The target, a heavy metal transporter from Microbacteriaceae, had the sequence: MASTCACCAPSQSAAVPPVSTKSDSATTAEFGVTGMTCSHCVGAVTEEIGGIEGVSDVRVELVVGGTSTVTVVSDRPISQGVVAAAVDEAGYVLAPTS

The starting binder was an antibody Fv: VH: EVQLVESGGGLVQPGGSLRLSCAASGFTSDDLIMHWVRQAPGKGLEWVAYIDLYYNLISYADSVKGRFTISADTSKNTAYLQMNSLRAEDTAVYYCAREEKGERYFYGSVYWGQGTLVTVSS VL: DIQMTQSPSSLSASVGDRVTITCRASQSINRFLAWYQQKPGKAPKLLIYSASSLQSGVPSRFSGSRSGTDFTLTISSLQPEDFATYYCQQLESLPFTFGQGTKVEIK

Predicted starting complex, target first:
């Protein structure tokens, strides 16, 4: 039944403004990665993404058995395709986004 | 000064047990990844087990699974290897080793103890 | 388990020689390979991490390189203190296996 779903309509939450950056030109993006199981797996992904031109920092919140969050800090936007290639080179999979 | 000191080695009969300790000092306690690595007389290095306290992970080499148990007491900065059902092929010098986090990554064991000898012989 | 095949098992060399030691992984380990030096009666010492990065305090005559699953440790000009056994270790996936070692001896 295609009806208006009140339980599915999230309340209008206040839009959270972007966090003000303190650094010049730095941008931050998050990506999901599956298949990481240990600190050295994290290191593999971090090394490959850290090798992308413009990337200054890579942070990982590891979730074994699920999707880990990889935060990329860079001086320019980094395309999802470039990140996916780096993750694949490390031997892991960039999770679908949208 | 950063230091790792193993203890608890000795002579034991097959089927016996030993508990090894690896006391750490001089570390700023942050991310702890500790390994046990053994070396039989005249042979190469063999990875035995590790504990990663940052992600709560433990793993063992197949040759010791079900017989050895790694643990750590962070309040004492000490890792342990409980070795049960010992066999002659477990005779080795046992090293503890600790990875160091560089600026962003863990990539190999920077700190090693001097080793403790375990001899399993009738 | 990932097998690390080290070659040669031993070699003889003179002071000043260029020495090359190879490790081959049985499957991809990306760049997560460490090289260790061990002298008799001593614990191993880390030389190279991440295939090609020189550990702090290690002389610049040591270098590492990677070509696919083949990894190379090079000593550009062998010194008397470099006579030792060298091990590689993969750190990509558990269990973190070592190569069988390469003994570098005085000719």
């Amino acid at each position: 039944m295609a009806s208006t779903c009140a339980c599915c309509a999230p309340s209008q939450s206040a839009a959270v403004p972007p966090v003000s950056t303190k650094s010049d030109s730095a941008t931050t993006a998050e990506f999901g990665v599956t298949g990481m199981t240990c600190s050295h797996c994290v290191g593999a992904v971090t090394e490959e993404i850290g090798g992308i031109e413009g990337v200054s920092d890579v942070r990982v919140e590891l979730v074994v058995g699920g999707t880990s969050t990889v935060t990329v800090v860079s001086d320019r936007p980094i395309s999802q395709g470039v990140v996916a290639a780096a993750v694949d080179e490390a031997g892991y999979v960039l999770a679908p986004t949208s | 000064e950063v230091q790792l000191v193993e203890s608890g080695g000795g002579l034991v009969q097959p089927g016996g047990s030993l508990r090894l300790s690896c006391a750490a000092s001089g570390f700023t306690s942050d991310d702890l990844i500790m390994h046990w690595v053994r070396q039989a007389p005249g042979k190469g290095l063999e990875w035995v087990a590790y504990i990663d306290l940052y992600y709560n992970l433990i793993s063992y080499a197949d040759s010791v699974k079900g017989r050895f148990t790694i643990s750590a007491d962070t309040s004492k900065n000490t890792a342990y290897l409980q070795m049960n059902s010992l066999r002659a092929e477990d005779t080795a010098v046992y090293y503890c080793a600790r990875e160091e986090k560089g600026e962003r990554y863990f990539y190999g064991s920077v700190y090693w103890g001097q080793g403790t000898l375990v001899t399993v012989s009738s | 388990d990932i097998q690390m095949t080290q070659s040669p098992s031993s070699l003889s060399a003179s002071v000043g020689d260029r020495v090359t030691i190879t490790c081959r992984a049985s499957q991809s380990i990306n760049r997560f390979l460490a090289w260790y030096q061990q002298k008799p009666g001593k614990a191993p010492k880390l030389l190279i991490y991440s295939a090609s990065s020189l550990q702090s305090g290690v002389p610049s005559r040591f270098s590492g390189s990677r070509s696919g699953t083949d990894f190379t440790l090079t000593i550009s000009s062998l010194q008397p203190e470099d006579f030792a056994t060298y091990y590689c270790q993969q750190l990509e996936s558990l269990p973190f296996t070592f190569g069988q070692g390469t003994k570098v001896e005085i000719k």

The site centred on the target helix running through Ser39, His40, Ala44 and Glu47, together with neighbouring loops bearing Leu62 and Tyr92. Below, binder residues are marked HC (heavy chain) or LC (light chain) and numbered sequentially along each chain, while unmarked residues belong to the target. All structures, and all reported gains, losses and ties, were computational estimates rather than measurements.

Predicted binding after HC Tyr55→Met + HC Leu57→Met + LC Ser50→Ile remained comparable. In CDR-H2, HC Met55 covered Ser39, Val42 and Leu62 as the tyrosine had, suggesting that a flexible hydrophobic chain could stand in for the ring. HC position 57 stayed peripheral and LC position 50 out of contact. The starting design remained the parent sequence.

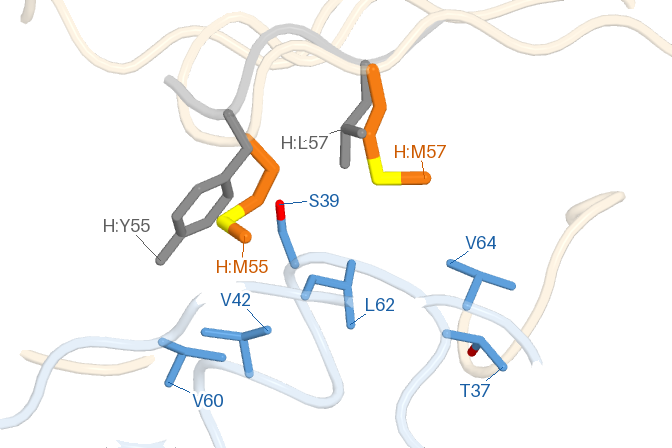
HC Tyr55→Met and HC Leu57→Met near Ser39, Val42 and Leu62, with old side chains gray, new ones orange and target residues blue. Here and below, any dashes link polar atoms that lie close in one sampled model; the text counts only contacts that most of the models share.

With HC Asn56→Asp + HC Arg104→Gly + LC Phe32→Leu, the Fv became a much stronger predicted binder. In CDR-L1, LC Leu32 lay against His40 and Cys41, whereas the phenylalanine had rested on Ala44. HC Gly104 gave up the arginine's contact with Thr46, and HC position 56 still had no partner. The pose shifted, bringing hydrogen bonds from LC Asn30 to Tyr92 and from the LC Glu92 backbone to Thr37. Smaller side chains may have allowed this reseating, though no single mutation could be credited. This mutant became the parent sequence.

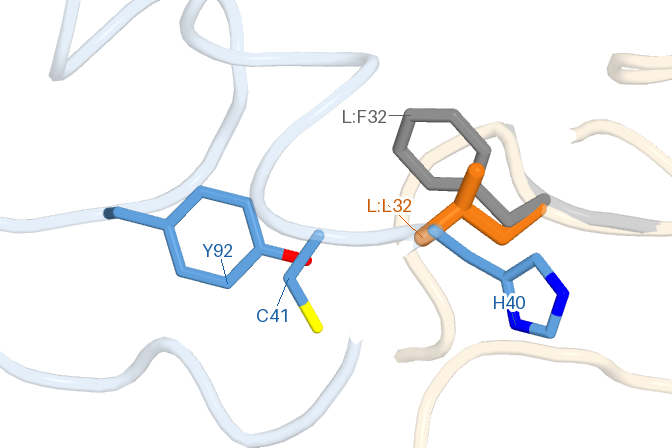
LC Phe32→Leu beside His40, Cys41 and Tyr92, with the old binder superimposed on the new pose.

HC Tyr54→Trp + HC Tyr105→Ser + LC Asn30→Ile + LC Leu91→Met yielded a mutant expected to grip far less firmly than the parent sequence. HC Ser105, in CDR-H3, lost the ring's packing along Gly43, Thr46 and Glu47. LC Ile30 still met Gly91, but its hydrocarbon side chain could not hydrogen-bond to Tyr92. These losses seemed the likeliest causes, since LC Met91 preserved the His40 contacts and HC Trp54 only grazed the target.

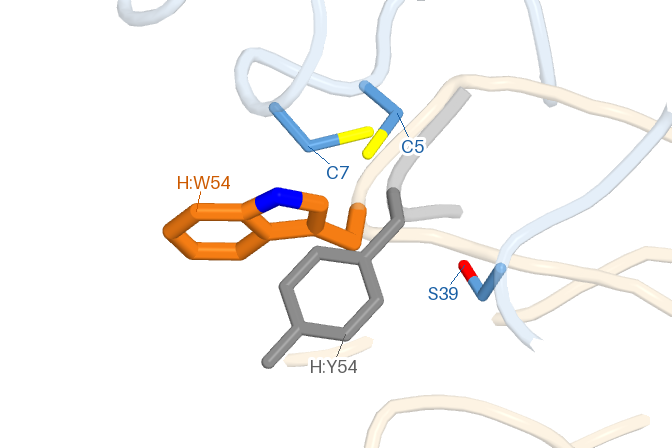
HC Tyr54→Trp with Cys5, Cys7 and Ser39.

The mutant HC Asp52→Val + HC Phe106→Tyr + HC Tyr107→Arg + LC Arg31→Gly was modelled as a severely compromised binder. It could not be placed reliably, so only the old contacts offered clues. HC Asp52 had hydrogen-bonded to Ser39, HC Tyr107 had done so to Glu47, and LC Arg31 had formed a salt bridge with Glu48. Valine and glycine side chains cannot supply such polar interactions.

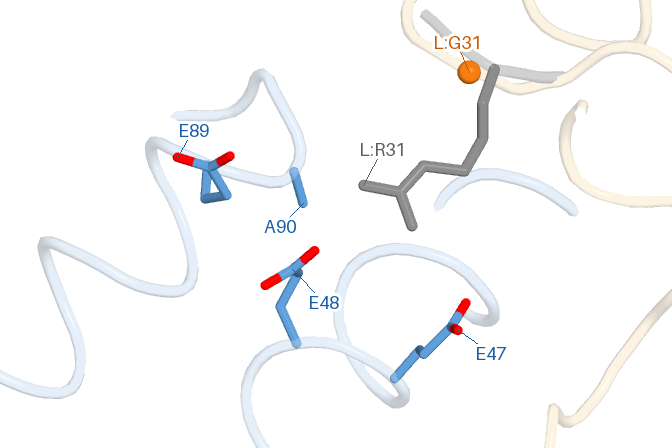
LC Arg31→Gly with Glu47, Glu48, Glu89 and Ala90.

Computed binding after HC Tyr54→Glu + HC Glu103→Pro + HC Ser109→Leu + LC Leu32→Phe deteriorated sharply. The three HC positions made no lasting contact before or after. The restored LC Phe32 returned to Ala44, leaving His40 and Cys41, and the pose moved, breaking the LC hydrogen bonds to Tyr92 and Thr37. This suggested that leucine fitted better here, although proline might also have reshaped CDR-H3.

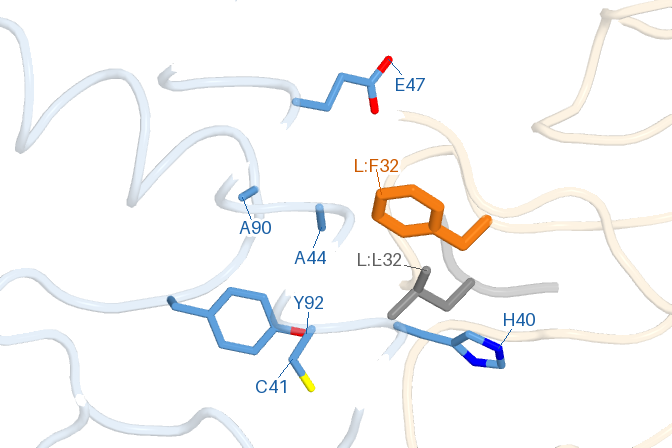
LC Leu32→Phe with His40, Cys41, Ala44 and Tyr92.

Introducing HC Tyr50→Trp + HC Leu57→Ser + HC Phe106→Ser + LC Asn30→Met gave a far weaker predicted binder. No dependable pose emerged. The HC residues had only brushed the region around Cys38 and Ser39, whereas LC Asn30 had packed against Gly91 and hydrogen-bonded to Tyr92. Losing its amide was one plausible contributor.

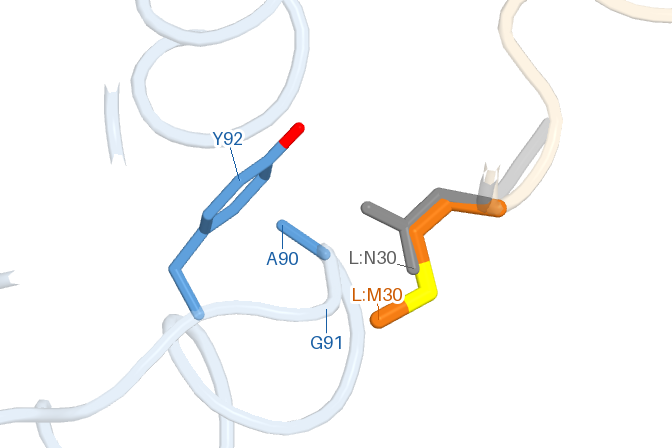
LC Asn30→Met near Ala90, Gly91 and Tyr92, with the mutant superimposed on the earlier pose.

HC Tyr54→Glu + HC Glu99→Asp + HC Val110→Ala produced a much looser predicted grip than that of the parent sequence. The model of the complex was uncertain. Of the replaced residues, only HC Glu99 had engaged the target, packing against and hydrogen-bonding to His40. Aspartate keeps the carboxylate on a shorter stalk, so the contacts did not readily explain so large a loss.

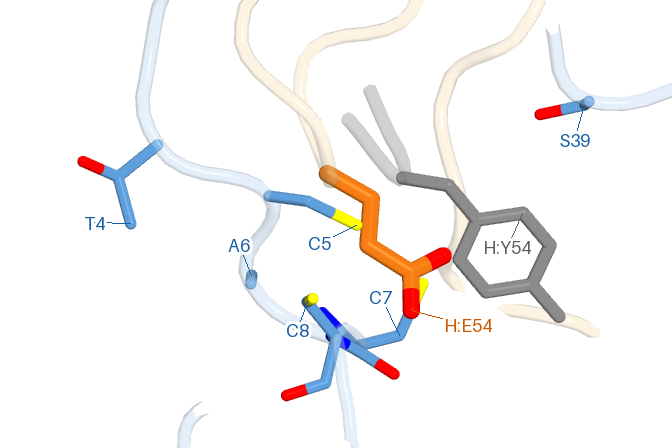
HC Tyr54→Glu near Cys5, Cys7, Cys8 and Ser39, with the mutant superimposed on the earlier pose.

The mutant HC Tyr54→Glu + HC Phe106→Glu + LC Ile29→Val behaved in the calculations as an improved binder. HC Phe106 had merely skimmed Ser39 and His40, but the glutamate lay along Gly43, Ala44 and Glu47. In the shifted pose, the HC Tyr105 backbone hydrogen-bonded to Glu47, HC Tyr107 packed against Ser39, and LC Arg31 bonded to the Ala44 backbone. The better fit apparently outweighed any repulsion between HC Glu106 and Glu47. HC Glu54 just grazed Ser39, and LC Val29 stayed clear. All three mutations entered the parent sequence.

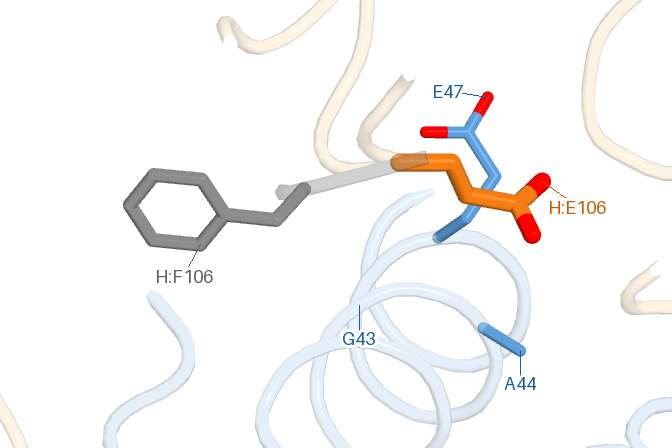
HC Phe106→Glu with Gly43, Ala44 and Glu47, with the old binder superimposed on the new pose.

Predicted binding after HC Tyr55→Lys + HC Leu57→Glu + HC Tyr107→Glu + LC Asn30→Ser fell steeply. No trustworthy pose was found. HC Tyr55 had covered Ser39, Val42 and Leu62 and hydrogen-bonded to the Val60 backbone, while HC Tyr107 had rested on Ser39. Charged replacements probably suited this largely nonpolar surface poorly, and LC Ser30 may have been too short to reach Tyr92.

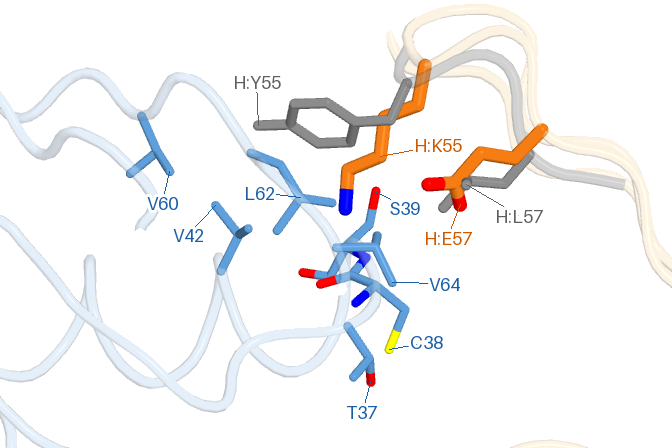
HC Tyr55→Lys and HC Leu57→Glu near Ser39, Val42, Val60 and Leu62, with the mutant superimposed on the earlier pose.

With HC Gly104→Tyr + HC Tyr105→Met + LC Leu91→Phe, the Fv was expected to bind far more weakly. HC Tyr104 reached Thr46, but HC Met105 abandoned both Thr46 and Glu47. LC Phe91 still touched His40 without the leucine's backbone hydrogen bond, and HC Tyr55 lost Val42 and Val60. The added bulk may have disturbed the fit across the site.

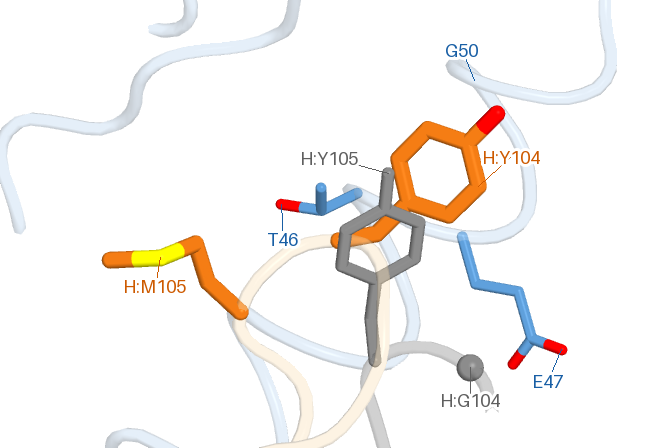
HC Gly104→Tyr and HC Tyr105→Met near Thr46 and Glu47, with the old binder superimposed on the new pose.

HC Glu106→Tyr + HC Ser109→Ile + LC Leu32→Phe yielded a mutant modelled to hold the target much less firmly. HC Tyr106 removed the like-charge pairing with Glu47, but moved to Ser39, where HC Tyr107 lost its contact. LC Phe32 again traded His40 and Cys41 for Ala44, and the hydrogen bonds from HC Tyr55 and HC Tyr105 disappeared. Since HC Ile109 touched nothing on the target, the two new rings were the likelier causes.

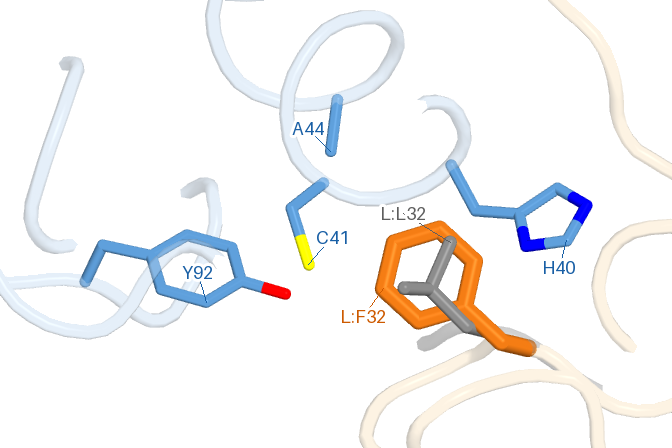
LC Leu32→Phe with His40, Cys41, Ala44 and Tyr92.

The mutant HC Ile33→Ala + HC Tyr55→Leu + HC Tyr107→Met was computed to be a heavily compromised binder. Its pose was unresolved. All three original residues had bordered Ser39, HC Ile33 only lightly, and leucine could not reproduce the bond from HC Tyr55 to Val60. Because methionine had been tolerated earlier at HC position 55, the combined thinning around Ser39 may have mattered more than the loss of that ring alone.

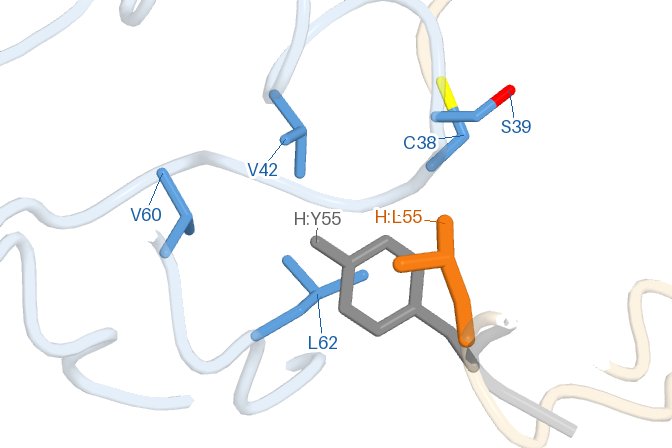
HC Tyr55→Leu with Ser39, Val42, Val60 and Leu62.

Predicted binding after HC Glu99→Asp + HC Ser109→Met + LC Ser93→Ile + LC Leu94→Pro improved. In CDR-L3, LC Ile93 packed against Thr37, with which the serine had made no stable contact, a plausible source of the gain. HC Asp99 lost its packing on His40 but kept the hydrogen bond, so the shorter acid was tolerated in this background. HC Met109 and LC Pro94 made no direct contact. This mutant became the parent sequence.

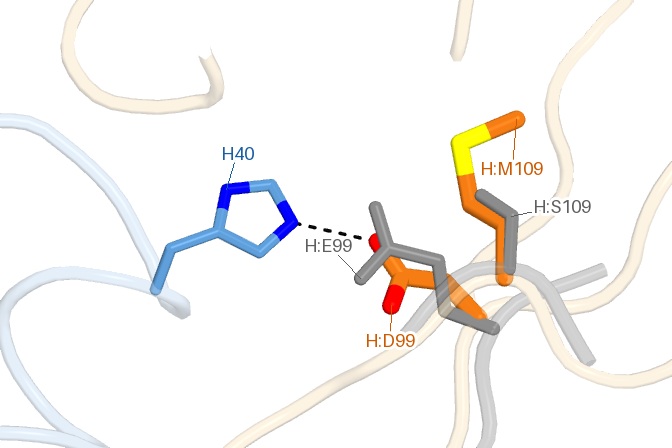
HC Glu99→Asp and HC Ser109→Met with His40.

Substituting HC Gly104→Arg + HC Glu106→Tyr + LC Glu92→Tyr left a far weaker predicted binder. HC Arg104 only brushed Thr46 and Glu47. HC Tyr106 turned from Ala44 and Glu47 toward Ser39, His40 and Gly43, apparently displacing HC Tyr107, while HC Tyr105 lost Thr46 and its bond to Glu47. LC Tyr92 gained packing on Cys41 but lost the glutamate's hydrogen bond to the target's Tyr92.

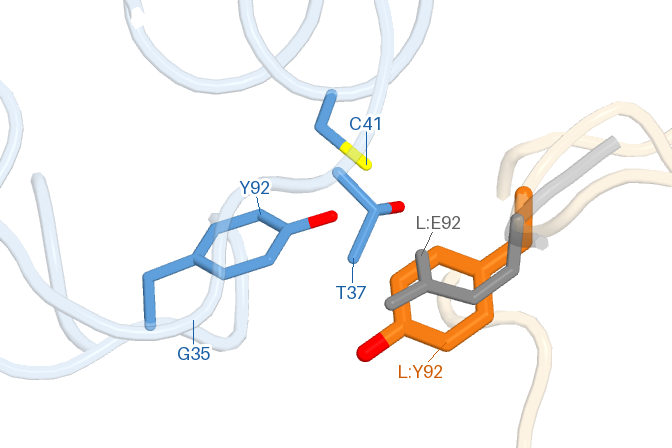
LC Glu92→Tyr with the target's Thr37, Cys41 and Tyr92.

HC Tyr50→Ala + HC Tyr105→Ser + LC Asn30→Asp + LC Leu32→Thr gave a mutant expected to grip far less firmly than the parent sequence. No convincing complex was obtained. HC Tyr50 had been marginal, but HC Tyr105 had covered Thr46 and Glu47, and LC Leu32 had covered His40 and Cys41. Small polar residues probably filled neither space, and LC Asp30 introduced a charge where an amide had bonded to Tyr92.

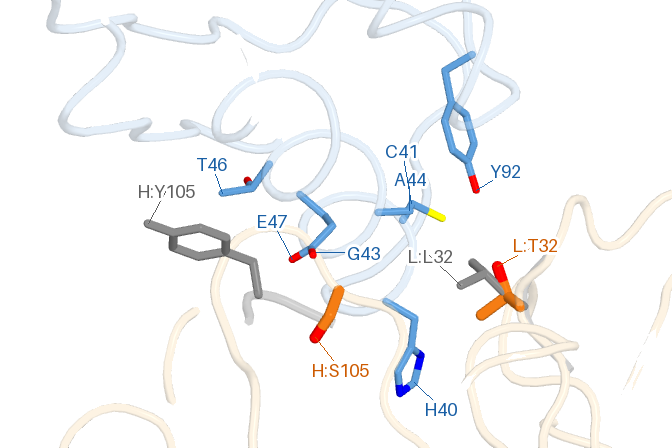
HC Tyr105→Ser and LC Leu32→Thr near His40, Cys41, Thr46 and Glu47, with the mutant superimposed on the earlier pose.

The best design combined HC Tyr54→Glu + HC Asn56→Asp + HC Glu99→Asp + HC Arg104→Gly + HC Phe106→Glu + HC Ser109→Met with LC Ile29→Val + LC Phe32→Leu + LC Ser93→Ile + LC Leu94→Pro. It had a confidently modelled interface and was predicted to bind far better than the starting Fv.

Its sequence was: VH: EVQLVESGGGLVQPGGSLRLSCAASGFTSDDLIMHWVRQAPGKGLEWVAYIDLEYDLISYADSVKGRFTISADTSKNTAYLQMNSLRAEDTAVYYCARDEKGEGYEYGMVYWGQGTLVTVSS VL: DIQMTQSPSSLSASVGDRVTITCRASQSVNRLLAWYQQKPGKAPKLLIYSASSLQSGVPSRFSGSRSGTDFTLTISSLQPEDFATYYCQQLEIPPFTFGQGTKVEIK

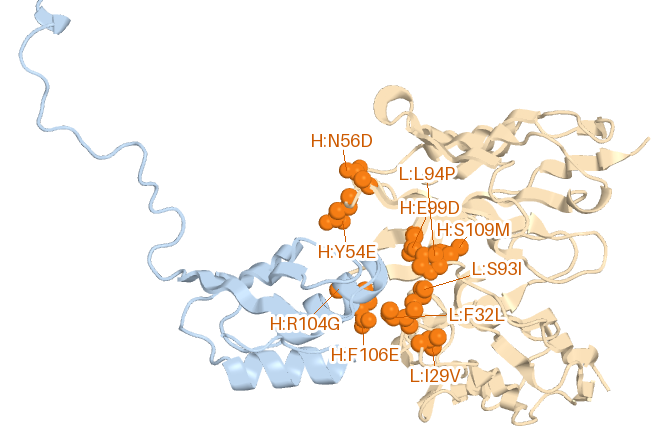
The final complex, with the target pale blue, the binder pale orange and side chains that differ from the start as orange spheres.

Although mutations were always tested in groups, the predictions favored a consistent arrangement. His40 was enclosed by LC Leu32, LC Leu91, LC Phe96 and HC Tyr107, with an acid at HC position 99 as its hydrogen-bond partner. Ser39 paired with HC Asp52, while HC Tyr55 covered Val42 and Leu62. Farther along the helix, the models preferred tyrosine at HC position 105, flanked by glycine and glutamate, with LC Arg31 countering Glu48. On the loops, they favored polar LC Asn30 and LC Glu92 against Tyr92, and hydrophobic LC Ile93 against Thr37.

The predictions argued against rings at LC position 32 or HC position 106, bulk at HC position 104, a charge facing Val42 and Leu62, and giving up HC Tyr105 or LC Asn30. On this target they favored side chains sized to sit closely around the helix while preserving its hydrogen bonds, even at the price of a nearby like charge.